# Minibinder mutations against a Paenibacillus MpsC domain protein

The target is the Na+-translocating membrane potential-generating system MpsC domain-containing protein from Paenibacillus.

Target sequence: MEIRQLEKNLAMESARIGKKVIGRGPTECRVRIIDSMIVIRCRLEMTQLEKLMYKHLEISNVTHAMIEDYKKILLPMISVTLASIHSDLEVTDSYLKLNTEGGFSVFILNMNMDIEKLIAQERVTGSKSVTRT

Starting binder: MKDVMRETIRILKSDDFQATPQAYILMKHYLKEVRKALAEADEPDEEAERLLRELERLFREIKREVERQEREDDGRRGRRRR

In silico complex, binder last:
Amino acid sequence: MEIRQLEKNLAMESARIGKKVIGRGPTECRVRIIDSMIVIRCRLEMTQLEKLMYKHLEISNVTHAMIEDYKKILLPMISVTLASIHSDLEVTDSYLKLNTEGGFSVFILNMNMDIEKLIAQERVTGSKSVTRT
Amino acid sequence: MKDVMRETIRILKSDDFQATPQAYILMKHYLKEVRKALAEADEPDEEAERLLRELERLFREIKREVERQEREDDGRRGRRRR
């Protein structure tokens, strides 16, 4: 599998995940893989509830706790797709930013392995994912 | 505070509202702040307490629906688990 195809697959999964989490799909998701880092950027439209709650809940402690709750939902969902790449892939750190004024989100995943090297090694050795297809 | 509570109830009862994981997260954090504010109030506010009881009821419905959705999704993906 080519790295650019993996980026496209992750973008499609990110859009699917976004639709489940917010009830409507993001209008655009883009993914970039750089060594061991995955950058996911999605365009979002806010609901009436989101507009009301974000206006009301704009304090740093509440915002941090909300981001952590979002990550608790998002990480298991994206991990299914990550496991199909390689069973040893693990997220070591993550960052989520919701830019409500700009209408986009950024989710950054730091992986335990260099994904570009992992993909190149699988092509040379003919290695299969440990998850049976 | 009561105006925001009333508007929130209106939104949660509207036909356009979807009980999603995001709605659950937003309401969880909003209600934590409302509960804190009422607990710290110098005097009881019976209308605010009534609005909170209605919001808590709606929140439990949202939580229940989100949990149902997650079970449904796991069932579909789990059919091919190895």

Nothing here was measured: all structures and effects on binding are model predictions.

## 1. E7→Y

With E7→Y in the binder's first helix, predicted binding is weaker. Tyrosine lies against target L52, as glutamate did, but binder I11 loses contact with that leucine. The ring gains no new partner and may disturb the neighboring packing. The starting design remains the baseline.

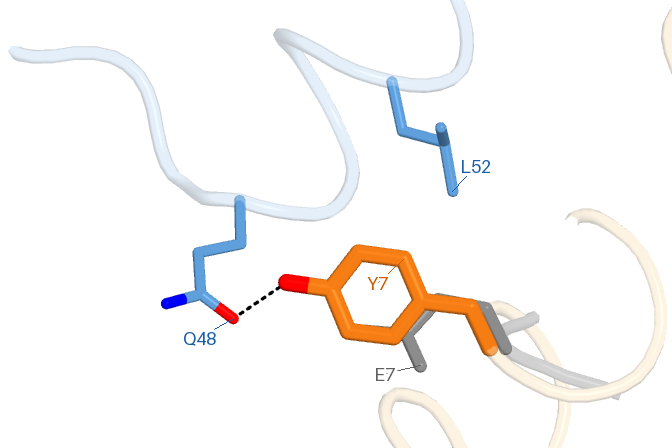
E7→Y near target Q48 and L52, with the old side chain in gray, the new one in orange and target residues in blue. In every panel, a dashed line is a polar contact in that particular model; the text follows the consensus of the predictions, so the two can differ.

## 2. H29→D

H29→D, in the second helix, is predicted to destabilize the complex and is discarded. Histidine packs against target A65 and M66 and hydrogen-bonds to target D69. Aspartate gives up these contacts and puts a negative charge beside D69, which probably repels it. Binder Q22 also loses its hydrogen bond to target Y70.

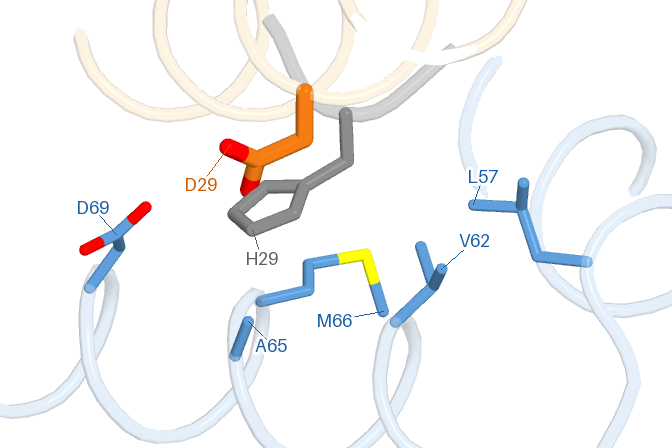
H29→D with target L57, V62, A65, M66 and D69.

## 3. E33→H

The E33→H variant scores level with the baseline, so glutamate stays. Farther along the second helix, this position trades contact with target V62 for packing on target H56 and S60 and a hydrogen bond to H56. The exchange apparently brings no net benefit.

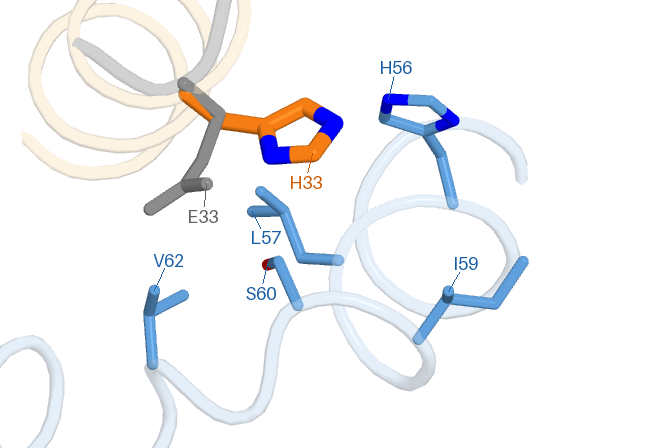
E33→H with target H56, L57, I59, S60 and V62.

## 4. E7→D/A23→N

E7→D/A23→N leaves predicted binding about the same and is not kept. In the first helix, the shorter aspartate only grazes target L52. In the second, asparagine rests on target L49, which alanine scarcely reached. Binder F17 also meets L49, while binder L26 leaves it, I11 leaves target L52, and Q22 loses its bond to target Y70. Gains and losses may cancel.

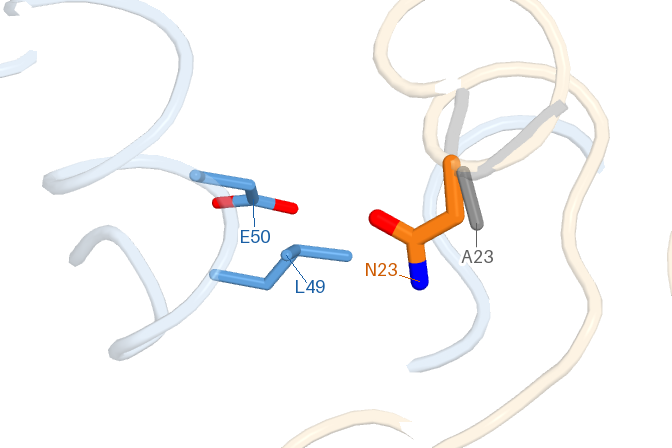
A23→N beside target L49 and E50.

## 5. Q22→F

Q22→F, near the start of the second helix, is predicted to stabilize the complex. Glutamine hydrogen-bonds to target E50 and Y70, but much of its surroundings is nonpolar. Phenylalanine gives up those bonds, keeps the backbone hydrogen bond to target V21, and packs against target V21, I22, Y70 and L74. Binder R10 also gains a hydrogen bond to target Q48.

Filling this hydrophobic pocket seems to be worth more than the lost polar contacts. The variant becomes the baseline.

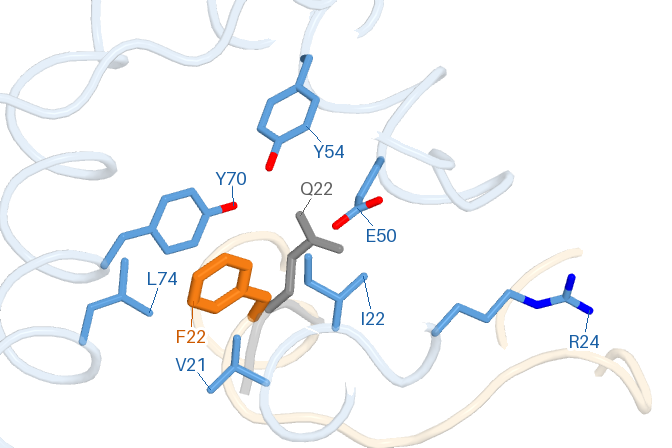
Q22→F among target V21, I22, R24, E50, Y54, Y70 and L74.

## 6. M27→V

M27→V has no appreciable effect on predicted binding. Both side chains reach target L49 from the second helix, so the smaller hydrophobic residue appears sufficient. The baseline keeps methionine.

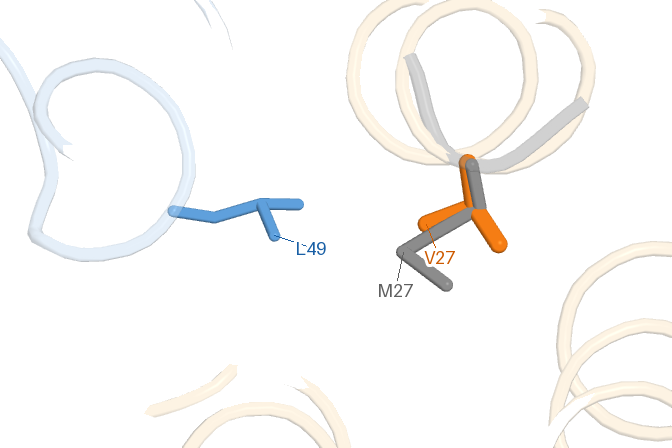
M27→V beside target L49.

## 7. I11→S/E33→V

The double variant I11→S/E33→V scores above the baseline and replaces it. In the first helix, isoleucine spans target Q48, L49 and L52, whereas serine touches only L49. At position 33, valine keeps glutamate's contact with target S60 but not with V62.

Elsewhere, binder T8 and F17 settle onto target L49 as binder L26 leaves it. Binder F22 gains target M46 and loses L74, and the bond from binder R10 to target Q48 disappears. A smaller residue 11 may let the binder seat differently, or removing the charge at 33 may help; neither mutation can be credited separately.

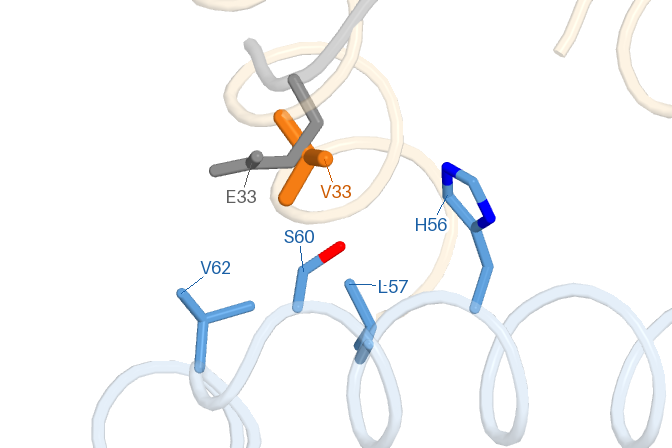
E33→V with target H56, L57, S60 and V62.

## 8. T8→S

Predicted binding is essentially unchanged by T8→S in the first helix, and threonine is retained. Threonine packs on target L49, while serine, lacking the methyl group, only brushes target L49, L52 and M53. Binder D73 also stops packing on target K20. Neither contact seems essential.

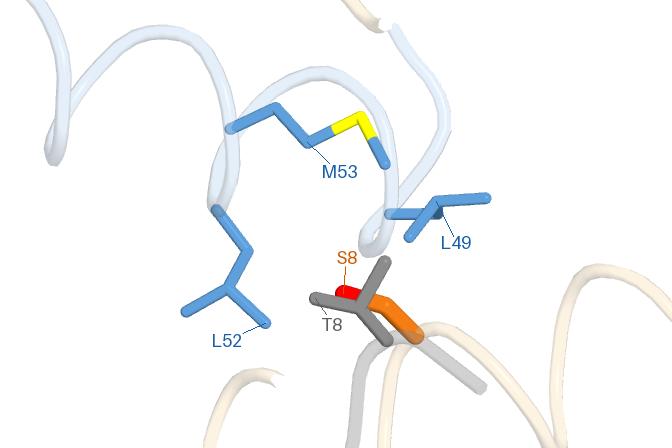
T8→S near target L49, L52 and M53.

## 9. R77→Q

R77→Q, in the third helix, is expected to be neutral and is not adopted. Arginine starts out near the similarly charged target K20, but in the current baseline it has no persistent target contact, and neither does glutamine. Packing between binder D73 and target K20 is again lost without apparent cost.

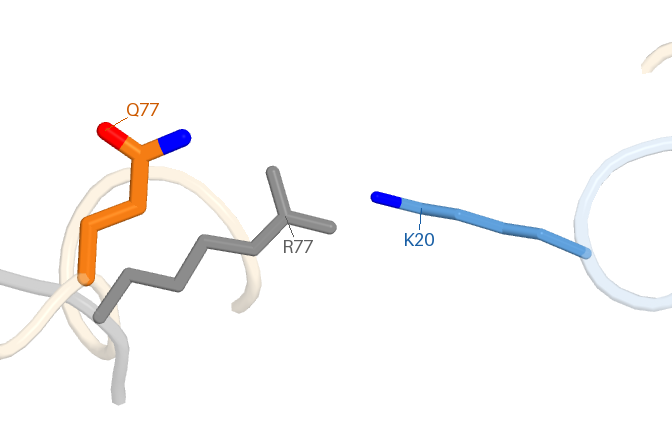
R77→Q with target K20.

## 10. F22→V/Y30→F

Combining F22→V/Y30→F in the second helix gives weaker predicted binding, so the baseline stands. Valine keeps the backbone bond and touches target V21, I22 and Y70, but lacks the ring's contacts with target M46, E50 and L98. At position 30, phenylalanine packs on target M53 and H56 just as tyrosine does. Binder D73 loses its packing on target K20. An underfilled pocket is the likelier cause, although this pair alone cannot establish that.

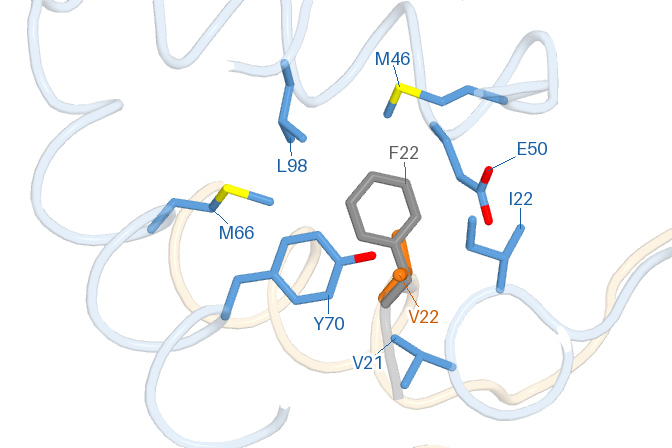
F22→V among target V21, I22, M46, E50, M66, Y70 and L98.

## 11. F22→S/H29→Y

F22→S/H29→Y is expected to hurt binding and is set aside. Serine hydrogen-bonds to target Y70 but leaves target M46, E50 and L98 untouched. Tyrosine at 29 preserves histidine's contacts, including the bond to target D69, and adds packing on target V62 and a hydrogen bond to the backbone of A65. Meanwhile, binder E7 loses target L52, and binder T8 and S11 lose target L49.

The added bonds may be too little to offset the missing ring and looser first helix. Tyrosine's own effect remains unresolved.

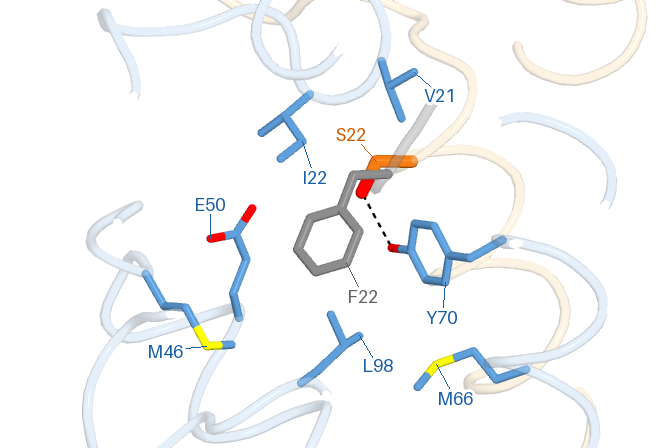
F22→S among target V21, I22, M46, E50, M66, Y70 and L98.

## 12. P21→M

P21→M, at the start of the second helix, scores on a par with the baseline, which keeps proline. Methionine retains the contact with target V21 and extends to target I73. However, binder I25 loses I73 and binder Q18 loses target G23, so packing seems to be redistributed rather than increased.

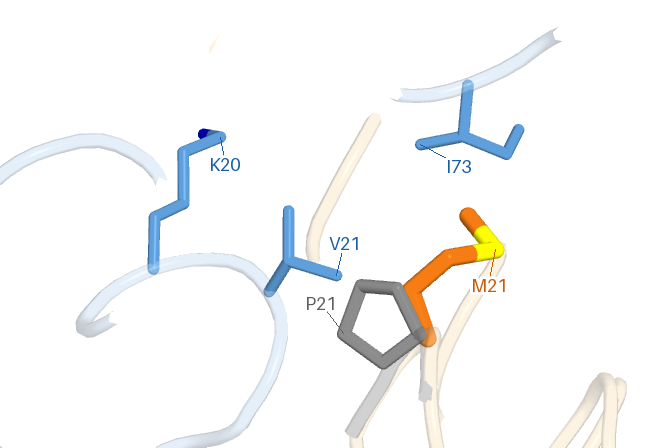
P21→M with target K20, V21 and I73.

## 13. Q18→H/F22→N

The Q18→H/F22→N variant scores below the baseline and is dropped. In the loop before the second helix, glutamine rests on target G23, while histidine finds no lasting partner. Asparagine at 22 hydrogen-bonds to target E50 and Y70, like the original glutamine, but loses packing on target I22, M46 and L98. Binder I25 and L26 also lose target M66, and L26 loses target Y54. Polar bonds again appear a poor substitute for the ring, though the loop mutation may contribute.

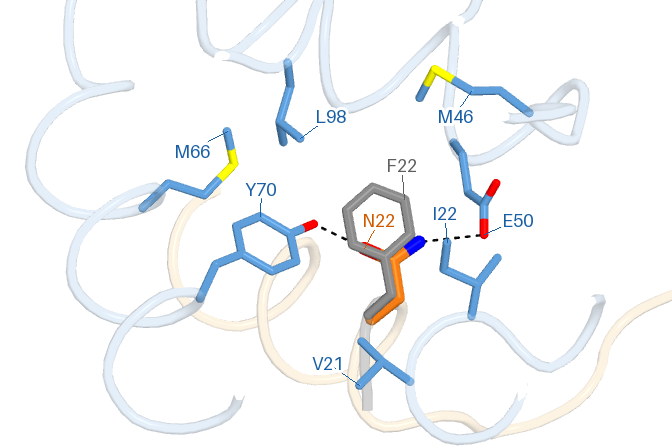
F22→N among target V21, I22, M46, E50, M66, Y70 and L98.

## 14. Y30→F

With Y30→F alone, predicted binding is stronger, and this variant becomes the baseline. Both rings pack on target M53 and H56, so the contacts do not explain the gain. Tyrosine's hydroxyl makes no hydrogen bond to the target, and removing it may reduce the cost of burying the ring. The result also points to F22→V as the harmful mutation in variant 10.

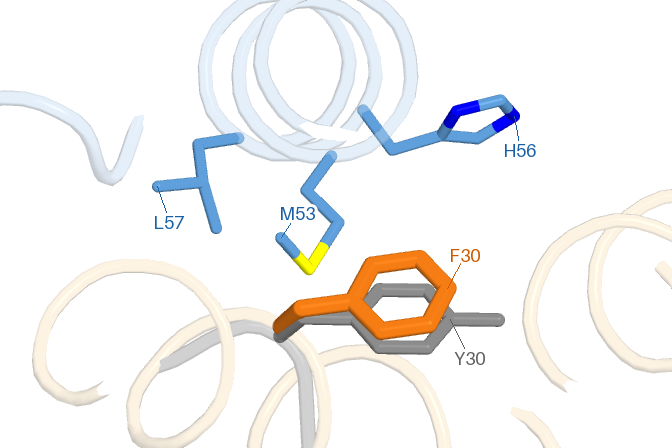
Y30→F beside target M53, H56 and L57.

## 15. S11→F/L12→I

S11→F/L12→I, in the first helix, is predicted to destabilize the complex and is not carried forward. Phenylalanine adds target Q48 to serine's contact with L49, but isoleucine at 12 nearly loses leucine's hold on L49. Binder V4, T8 and F22 lose target L52, L49 and M46, respectively, while binder L26 gains target L49 and V33 gains target V62. Bulk at 11 or altered branching at 12 could be displacing the helix.

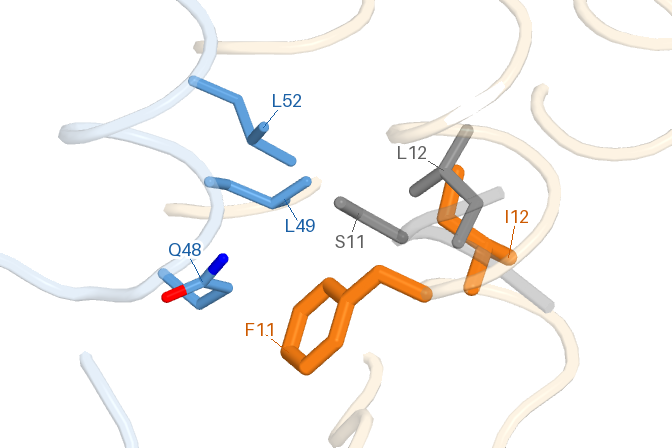
S11→F/L12→I near target Q48, L49 and L52.

## 16. F22→A/M27→I

Predicted binding is weaker with F22→A/M27→I, leaving the baseline unchanged. Alanine still touches target V21 and I22, and its backbone bonds to V21 and Y70, but packing on target M46, E50, Y70 and L98 is gone. Isoleucine at 27 keeps methionine's contact, now with target M53. Binder E7, T8 and S11 lose their target contacts, while binder M1 reaches target H56 and V33 reaches target L57. Since position 27 tolerated valine, the emptied pocket is the more plausible cause.

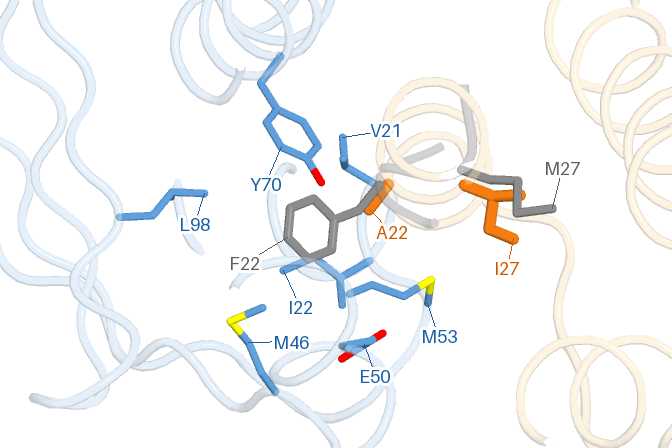
F22→A/M27→I among target V21, I22, M46, E50, M53, Y70 and L98.

## What the predictions favor

The best design is variant 14, carrying I11→S/Q22→F/Y30→F/E33→V. It scores far above the starting binder, and its interface is predicted with confidence.

Final binder: MKDVMRETIRSLKSDDFQATPFAYILMKHFLKVVRKALAEADEPDEEAERLLRELERLFREIKREVERQEREDDGRRGRRRR

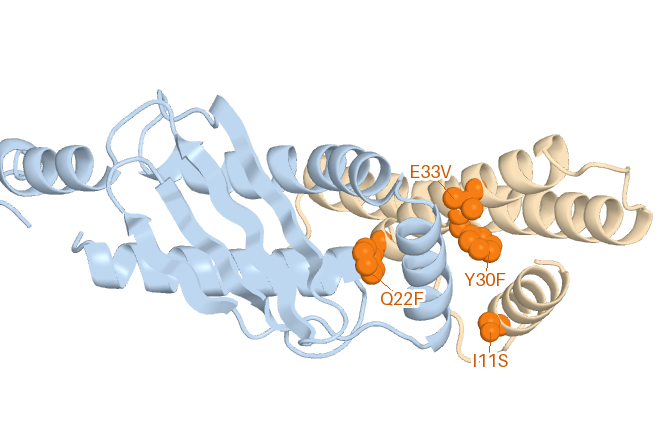
The final complex, with the target in pale blue, the binder in pale orange and side chains that differ from the start as orange spheres.

The binder's second helix carries most of the interface. The predictions favor a large hydrophobic ring at binder position 22, filling the pocket of target V21, I22, M46, E50, Y70 and L98 while its backbone bonds to V21. At binder position 30, they favor phenylalanine over tyrosine against target M53 and H56. Binder I25 and L26, never mutated, add nonpolar packing around target M66. Target D69 is met by a hydrogen bond from binder H29 and a salt bridge from binder K28.

The first helix covers target L49 and L52. Serine at binder position 11 and valine at 33 are favored as a pair, while binder positions 8, 21, 27 and 77 tolerate the substitutions tried singly.

The predictions argue against an acidic residue at binder position 29, tyrosine at 7, and phenylalanine at 11 combined with isoleucine at 12. The most consistent warning concerns position 22, where every variant replacing phenylalanine with a smaller or polar residue scores lower, although each also carries a second mutation.